User: How does a nanobody grip a mostly helical surface where aromatic and aliphatic side chains mingle with charged and polar ones? The target is the Complex 1 LYR protein domain-containing protein from Auriculariopsis ampla.

Target sequence: MPPMSGLQREVSALYRRALRMAARKDPAKRADWSTFVRYTFRTRAESVGPRDVGAIEYLMRQGRKQLELYEEESVRNCSVTSEMRAWDDAQRRRSPKDPQR

Starting nanobody: QVQLQESGGGLVQAGGSLRLSCAVSGSTSNILRMDWYRQAPGKQRELVASLGLGGSTTYADSVKGRFTITRDNAKNTVYLQMNSLKPEDTAVYYCHAIKDGFGTPAPPEPYWGQGTQVTVSS

Structure prediction before any mutation:
């Protein structure tokens, strides 16, 4: 079981790298890219169990390859649906004590 | 694209068993998971069983121990074996898949079957 803790750290590092990629996009597109990253990671995480080492490693390899592509300056836009936005808003819903602005 | 076709629904007495099938056709590469959902009249659609990429399974608490999700890769078919059926299991059952958007900056996409009715009489 030694690979499991190392693998979890690799998944977390990939997630942080993906969020950094989104933050480097044009300011007008950053919200969409962030939603895309959060939704994609959640969906892939929901598709494997914590001990599915082979499946996790496969998704990590695919994710690294995809992220290298997305980090290119020529890749400016991503697809975000209304369902993804609604999901993302629900996950980030503010508490009832949120100050008025 | 992926097409999902359910079969095996019908009318069954409480305590009985039924096996639902979901035939998967089209471009089946990069499917991340296969699920069964159900929707009773006036209720929200709920996840019943899930079969992940590595073969791991999860079940709703209300069906755990009674339902089993399996896959036959040779037939590209996912099954839901439903045992010890209760009237509360009456619903339209939907096959559902999530497919990865590999090669484009596009999210994983859901696909749904048309549904199959399961009716459990008391």
């Amino acid at each position: 079981m030694p690979p499991m803790s190392g693998l979890q750290r690799e998944v977390s590092a990939l997630y942080r790298r993906a969020l950094r990629m989104a933050a480097r996009k044009d300011p007008a597109k950053r919200a969409d890219w962030s939603t895309f990253v959060r939704y994609t990671f959640r969906t892939r995480a929901e598709s494997v169990g914590p001990r599915d080492v082979g499946a996790i490693e496969y998704l990590m390899r695919q994710g690294r390859k995809q992220l290298e592509l997305y980090e290119e300056e020529s890749v400016r836009n991503c697809s975000v649906t209304s369902e993804m936005r609604a999901w993302d808003d629900a996950q980030r819903r503010r508490s009832p004590k949120d100050p008025q602005r | 694209q992926v097409q999902l076709q359910e079969s095996g629904g019908g009318l069954v007495q409480a305590g009985g068993s039924l096996r639902l099938s979901c035939a998967v056709s089209g471009s089946t590469s990069n499917i991340l998971r296969m699920d069964w959902y159900r929707q009773a009249p006036g209720k929200q659609r709920e996840l019943v069983a899930s079969l992940g990429l590595g073969g791991s399974t999860t079940y709703a608490d209300s069906v755990k121990g009674r339902f089993t999700i399996t896959r036959d890769n040779a037939k590209n078919t996912v099954y839901l074996q439903m045992n010890s059926l209760k009237p509360e299991d009456t619903a339209v059952y939907y096959c559902h898949a999530i497919k990865d958007g590999f090669g484009t900056p596009a999210p994983p996409e859901p696909y749904w079957g048309q549904g199959t009715q399961v009716t459990v009489s008391s």

Expert: It has to cover the greasy patches while leaving polar groups a partner or access to water. All structures and outcomes here are computed predictions, not experimental measurements. Numbering runs sequentially along each chain, with no antibody scheme. Each mutant is compared with the baseline, the best design so far.

User: Binder Leu53, in CDR2, makes a backbone-to-backbone hydrogen bond with target Ser47 and rests against Ala55, Tyr58 and Leu59. If Leu53→Ile were built, would it beat the baseline?

Expert: Probably not; they are predicted to be even, so the baseline stays. Ile keeps the backbone bond and the Tyr58 contact but loses Ala55 and Leu59. A branched hydrocarbon with less reach apparently suffices.

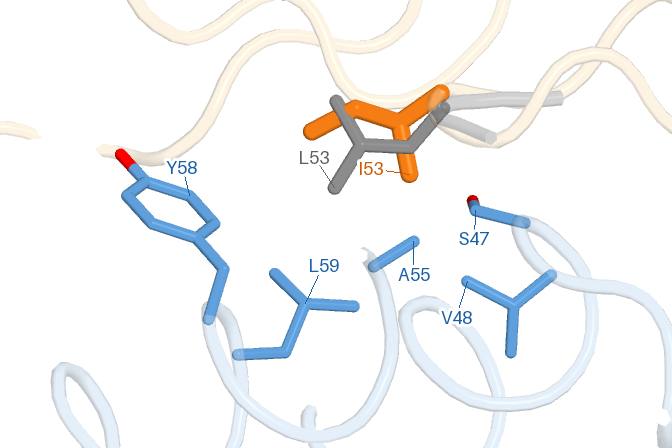
Leu53→Ile near target Ser47, Ala55, Tyr58 and Leu59, with the old side chain gray, the new one orange and target residues blue. These views use one predicted model apiece and draw its polar contacts as dashes; the description keeps to bonds found in a majority of the models.

User: What's the verdict on Leu53→Gln, against that same patch?

Expert: Unfavourable, with weaker predicted binding and no reliable pose. Since Leu and Ile both serve, the patch probably prefers hydrocarbon to an amide that must shed water to sit there.

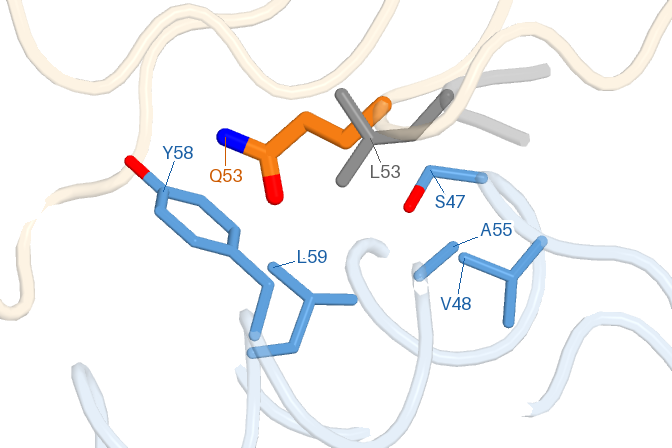
Leu53→Gln beside target Ala55, Tyr58 and Leu59.

User: Binder Asp100, in CDR3, forms a salt bridge with target Arg44. Could Asp100→Tyr weaken the interaction?

Expert: Yes, it is predicted to, and the mutant has no dependable placement. Tyr removes the charge that pairs with Arg44 and adds a bulky ring; either could be responsible.

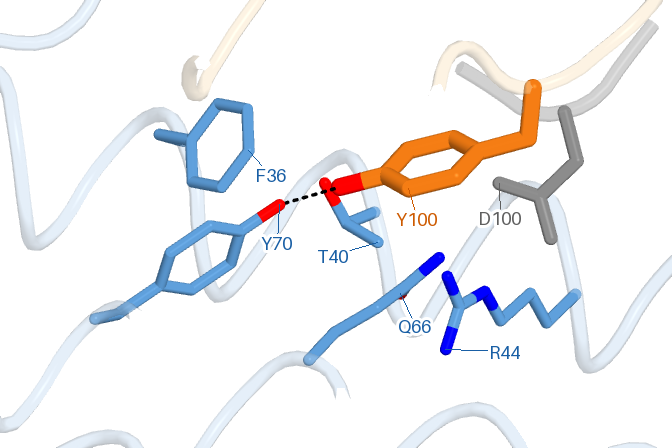
Asp100→Tyr with target Phe36, Thr40, Arg44, Gln66 and Tyr70.

User: Binder Pro107, also in CDR3, nestles against target Phe36, Tyr39, Ser79 and Met84. Predict the consequence of Pro107→Phe.

Expert: Probably weaker engagement, and the modelled pose is uncertain. Aromatic neighbours might seem to invite another aromatic, but proline is compact and restrains the backbone, and Phe gives up both properties.

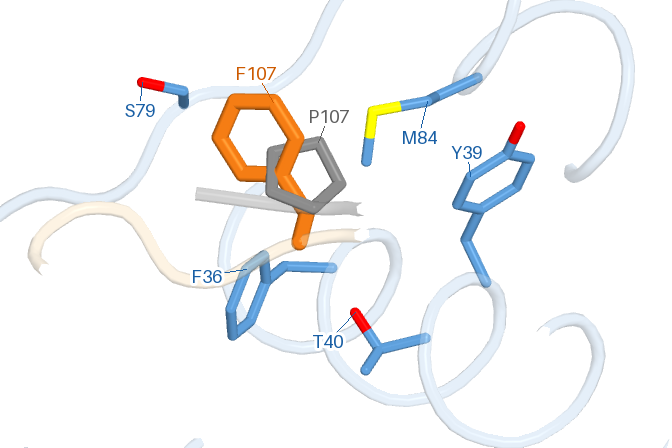
Pro107→Phe laid onto the earlier design's pose, among target Phe36, Tyr39, Ser79 and Met84.

User: Next door, binder Pro108 lies against target Thr40 and Thr43. Is Pro108→Val bad news for binding?

Expert: Yes, predicted binding suffers, with no convincing pose. Val is similar in size and also nonpolar, so what is missing may be proline's hold on the shape of the loop.

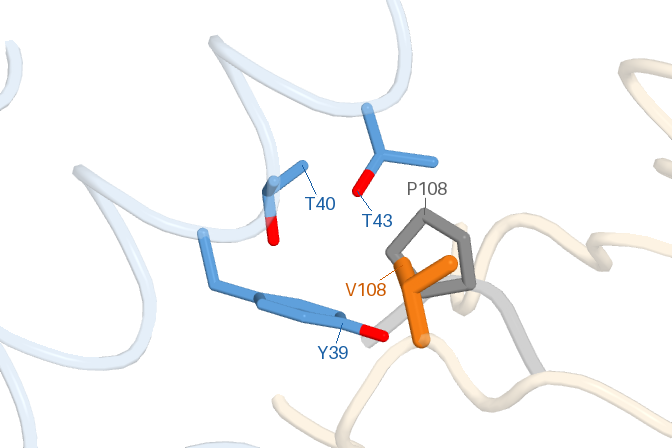
Pro108→Val facing target Tyr39, Thr40 and Thr43.

User: Binder Phe102, in CDR3, leans on target Gln62 and Gln66. Rate Phe102→Thr: helps, hurts or neutral?

Expert: It helps predicted binding by a large margin, and this mutant becomes the baseline. Thr102 has no lasting target contact. Further along the binder, Thr104 now meets target Tyr70 and Pro105 meets Phe36, while Pro105 loses its backbone hydrogen bond to Ser79 and Pro107 also leaves Ser79. These exchanges don't clearly explain so large a gain. Perhaps removing a bulky ring from a polar spot lets CDR3 settle better.

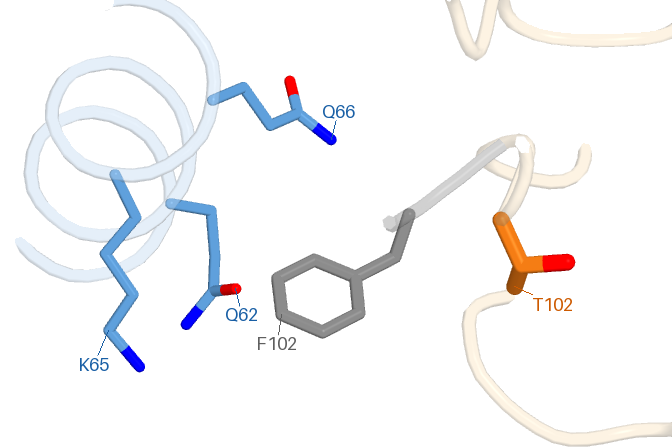
Phe102→Thr near target Gln62, Lys65 and Gln66.

User: Binder Pro105, in CDR3, now sits among target Trp33, Phe36, Tyr70 and Cys78. Would Pro105→Thr outdo the new baseline?

Expert: Probably not; the predictions put them level, and Pro stays. Thr loses Phe36 but keeps the others, contacts Asn77 and hydrogen bonds to its backbone, and restores the backbone bond with Ser79. Binder Thr104 trades packing on Tyr70 for a hydrogen bond from its own backbone, and Pro107 regains Ser79. The polar gains may simply offset the lost packing and rigidity.

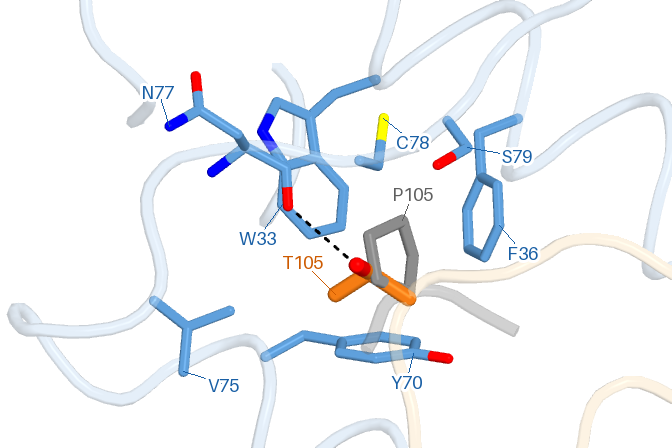
Pro105→Thr among target Trp33, Phe36, Tyr70, Asn77, Cys78 and Ser79.

User: Binder Gly52, in CDR2, only grazes target Ser47. What's the verdict on Gly52→Leu?

Expert: Favourable: predicted binding improves, and Leu52 joins Thr102 in the baseline. Leu lies against target Ser47 and Val48, where a helix gives way to a loop, probably filling space that glycine leaves empty. The gain comes even though binder Arg33 loses a salt bridge it makes with target Glu46 in the preceding baseline.

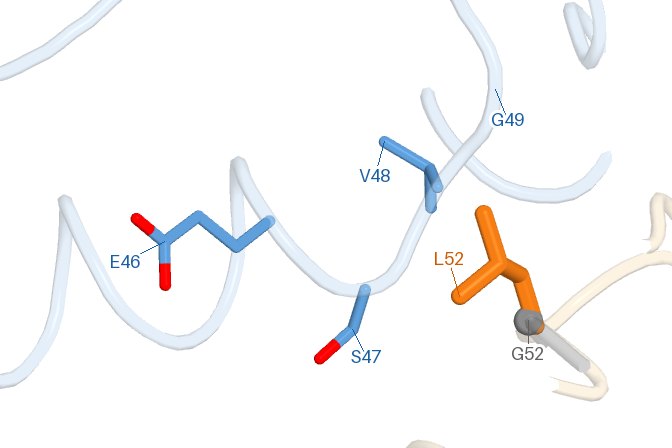
Gly52→Leu beside target Glu46, Ser47, Val48 and Gly49.

User: Binder Leu32, in CDR1, brushes target Arg44, Ser47 and Leu59. Could Leu32→Glu weaken the interaction?

Expert: Yes, the predicted loss is large, and no trustworthy pose emerges. A nearby arginine doesn't guarantee a salt bridge. The carboxylate may be partly buried near target Leu59, or Leu32 may support the binder's own loops.

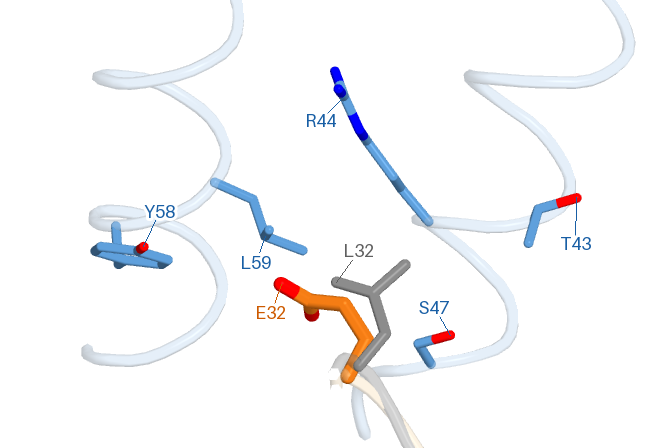
Leu32→Glu laid onto the earlier design's pose, near target Arg44, Ser47 and Leu59.

User: In this baseline, binder Pro105 touches target Trp33, Phe36, Tyr70, Asn77 and Cys78. What does Pro105→Trp do to engagement?

Expert: It probably weakens it. In the model, Trp keeps Tyr70, reaches Val75 and forms the backbone bond with Ser79, but loses Trp33, Phe36, Asn77 and Cys78. Given that Pro and Thr both fit, the pocket seems too small for an indole.

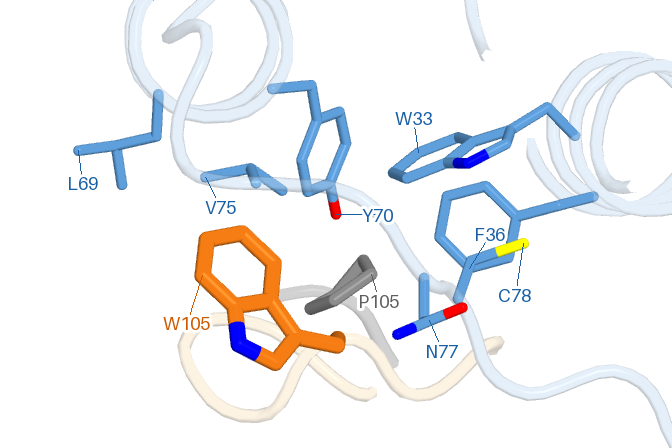
Pro105→Trp with target Trp33, Phe36, Tyr70, Val75, Asn77 and Cys78.

User: Binder Gly101, in CDR3, makes only glancing contact with target Gln66. Is Gly101→Phe bad news?

Expert: Yes, predicted binding suffers badly. Phe also just skims Gln66, so the contacts don't account for the drop. The loop may need a backbone conformation that glycine adopts more easily.

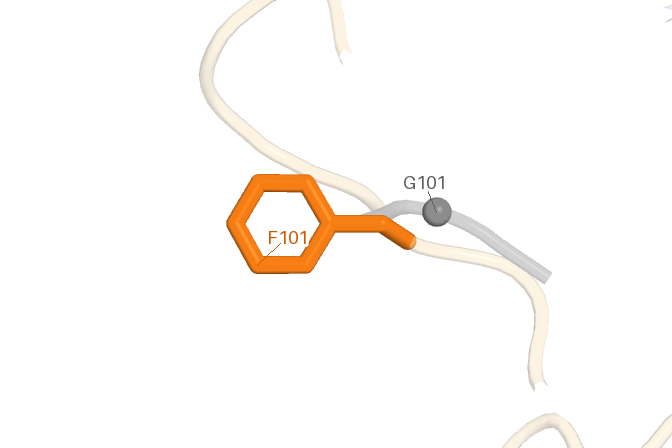
Gly101→Phe, with no target residue close enough to be drawn.

User: Binder Leu52 rests on target Ser47 and Val48. Does Leu52→Ser help, hurt or change nothing?

Expert: It hurts predicted binding severely. Ser keeps Val48 and gains a hydrogen bond to the target's Asp52, but no longer packs against Ser47. An exposed hydrogen bond competes with water and probably cannot replace leucine's nonpolar fit.

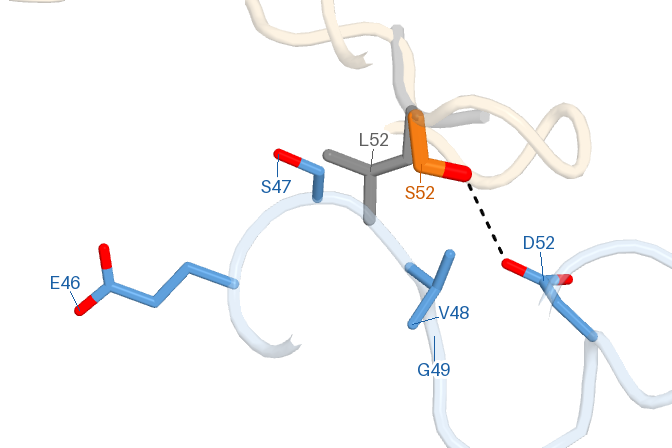
Leu52→Ser near target Ser47, Val48 and Asp52.

User: Suppose Leu52→Val were built, facing the same Ser47 and Val48. Would it beat the baseline?

Expert: Probably not; it is predicted to fall far short. Val touches both residues, and binder Leu32 now packs against target Ser47, so the contacts give no explanation. Val is shorter than Leu and branches right beside the backbone, which could spoil the fit.

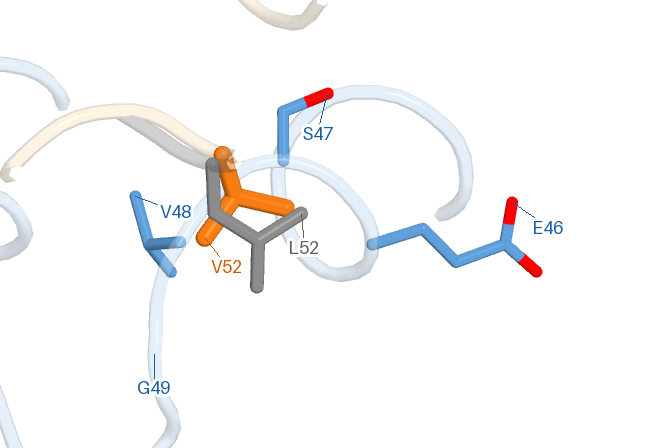
Leu52→Val beside target Glu46, Ser47, Val48 and Gly49.

User: Binder Pro107 touches target Phe36, Tyr39, Ser79 and Met84 in the current baseline. What's the verdict on Pro107→Gln?

Expert: Unfavourable, with weaker binding expected. Gln retains Phe36 and Met84 but loses Tyr39 and Ser79. The backbone of binder Ala106 gains hydrogen bonds to target Arg44 and Tyr70, without making up the difference. With both Phe and Gln falling short, proline's compact, rigid ring looks more important than polarity alone.

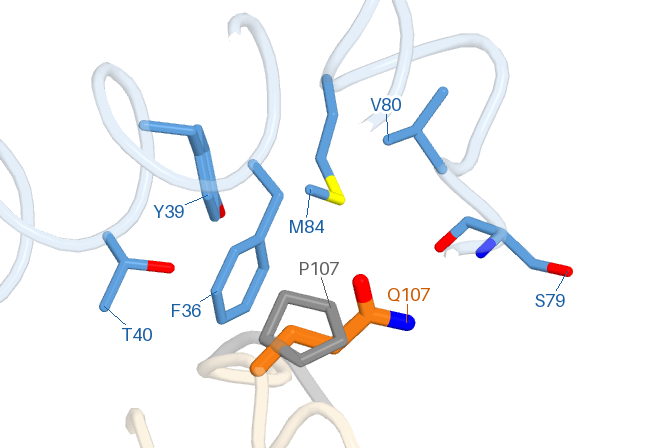
Pro107→Gln among target Phe36, Tyr39, Ser79 and Met84.

User: Could Leu52→Trp, at the binder's contact with target Ser47 and Val48, weaken the interaction?

Expert: Yes, sharply, according to the prediction, which finds no credible pose. The indole is probably too large for the space that leucine occupies.

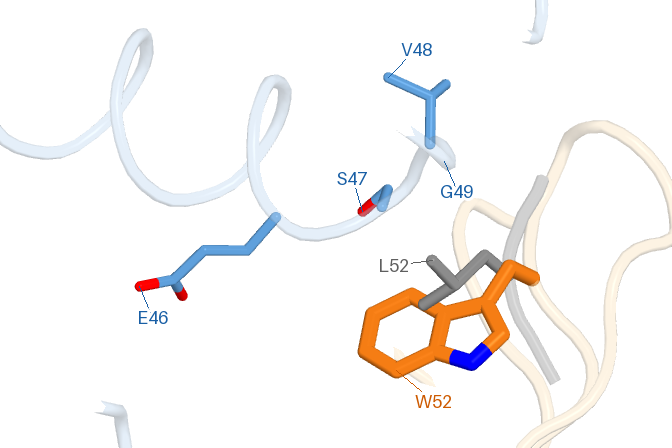
Leu52→Trp near target Glu46, Ser47, Val48 and Gly49.

User: Binder Arg33, in CDR1, hydrogen bonds to the backbone of target Glu46 and lies against Ser47. Predict the consequence of Arg33→Thr.

Expert: Engagement is predicted to weaken. Thr keeps the Ser47 contact, and binder Leu32 gains one, but the bond to Glu46 disappears. Arginine's long reach probably matters, as does a positive charge near the end of a helix, where backbone carbonyls lack partners.

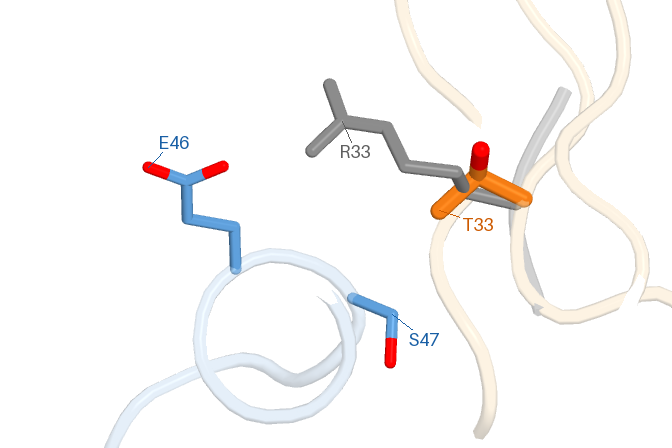
Arg33→Thr beside target Glu46 and Ser47.

User: Binder Pro108 now contacts target Tyr39 as well as Thr40 and Thr43. Is Pro108→Leu bad news?

Expert: Yes, predicted binding drops. Leu keeps both threonines but loses Tyr39, and binder Ala106 gains a backbone hydrogen bond to target Tyr70. More tellingly, binder Pro107 comes away from Phe36, Tyr39 and Met84. Together with the Val result, this suggests that Pro108 holds its neighbour in place.

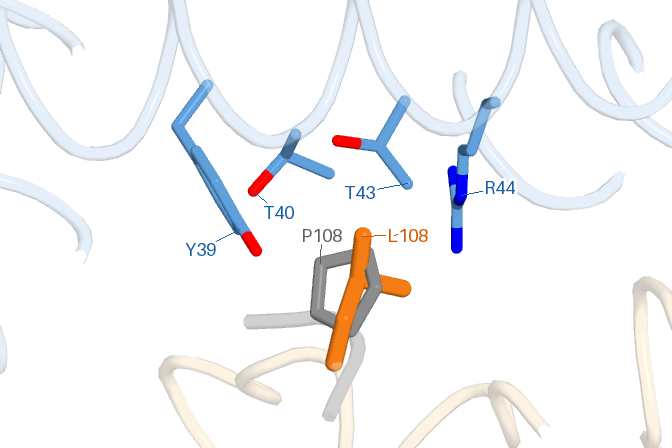
Pro108→Leu facing target Tyr39, Thr40, Thr43 and Arg44.

User: Rate Leu52→Ile, again opposite target Ser47 and Val48: helps, hurts or neutral?

Expert: It hurts, and the predicted loss is large. Ile touches both residues, but the pose shifts and binder Arg33 stops packing against target Ser47. Ile matches Leu in size yet branches beside the backbone, as Val does. Considering Gly, Ser and Trp too, the position seems to need both leucine's size and its shape.

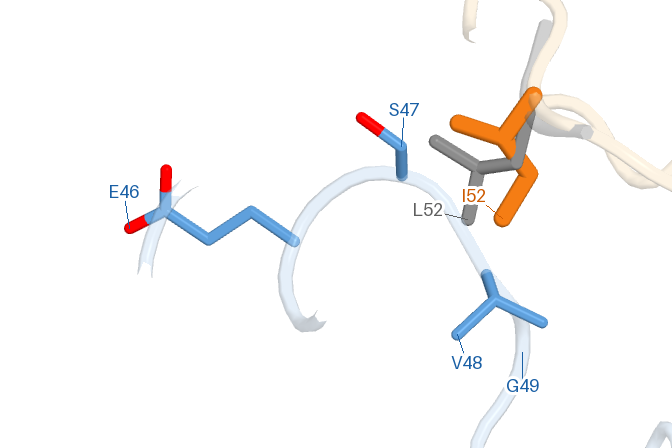
Leu52→Ile beside target Glu46, Ser47, Val48 and Gly49.

User: Which design comes out best overall?

Expert: The one carrying Gly52→Leu/Phe102→Thr. It is predicted to bind far better than the starting nanobody, though confidence in its modelled interface is only moderate.

Final sequence: QVQLQESGGGLVQAGGSLRLSCAVSGSTSNILRMDWYRQAPGKQRELVASLLLGGSTTYADSVKGRFTITRDNAKNTVYLQMNSLKPEDTAVYYCHAIKDGTGTPAPPEPYWGQGTQVTVSS

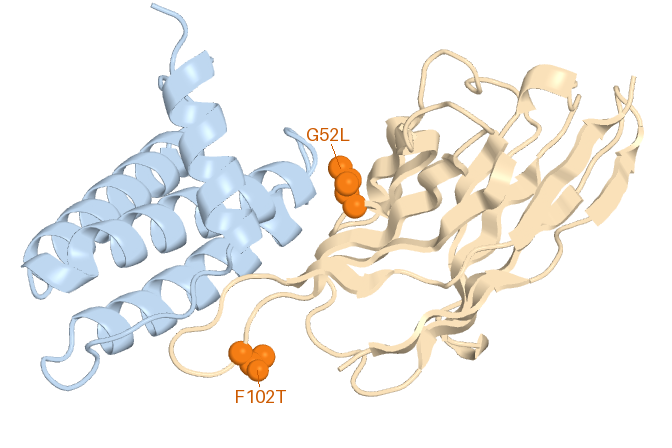
The whole final complex, with the target pale blue, the binder pale orange and the side chains that differ from the start as orange spheres.

User: So what does this target want from a binder?

Expert: The predictions favour a close fit in two regions. Around target Ser47 and Val48, they favour Leu specifically at binder position 52, and Leu or Ile at 53, whose backbone bonds to Ser47. Binder Arg33 supplies a long hydrogen bond donor for the Glu46 backbone, and Leu32 is preferred to an acid. Binder Ser56 also hydrogen bonds to target Asp52, though no mutant tests it.

On the target's aromatic face, they favour compact CDR3 residues: Pro or Thr at 105 against Trp33 and Tyr70, Pro107 against Phe36, Tyr39 and Met84, and Pro108 against Thr40 and Thr43. Between the regions, they favour Asp100 paired with target Arg44, followed by Gly101 and a small residue such as Thr at 102.

They disfavour large aromatics at binder positions 52, 100, 101, 102, 105 and 107, small or beta-branched residues at 52, an amide at 53, and replacing Pro107 or Pro108. In these models, a new hydrogen bond does not make up for a poorer fit.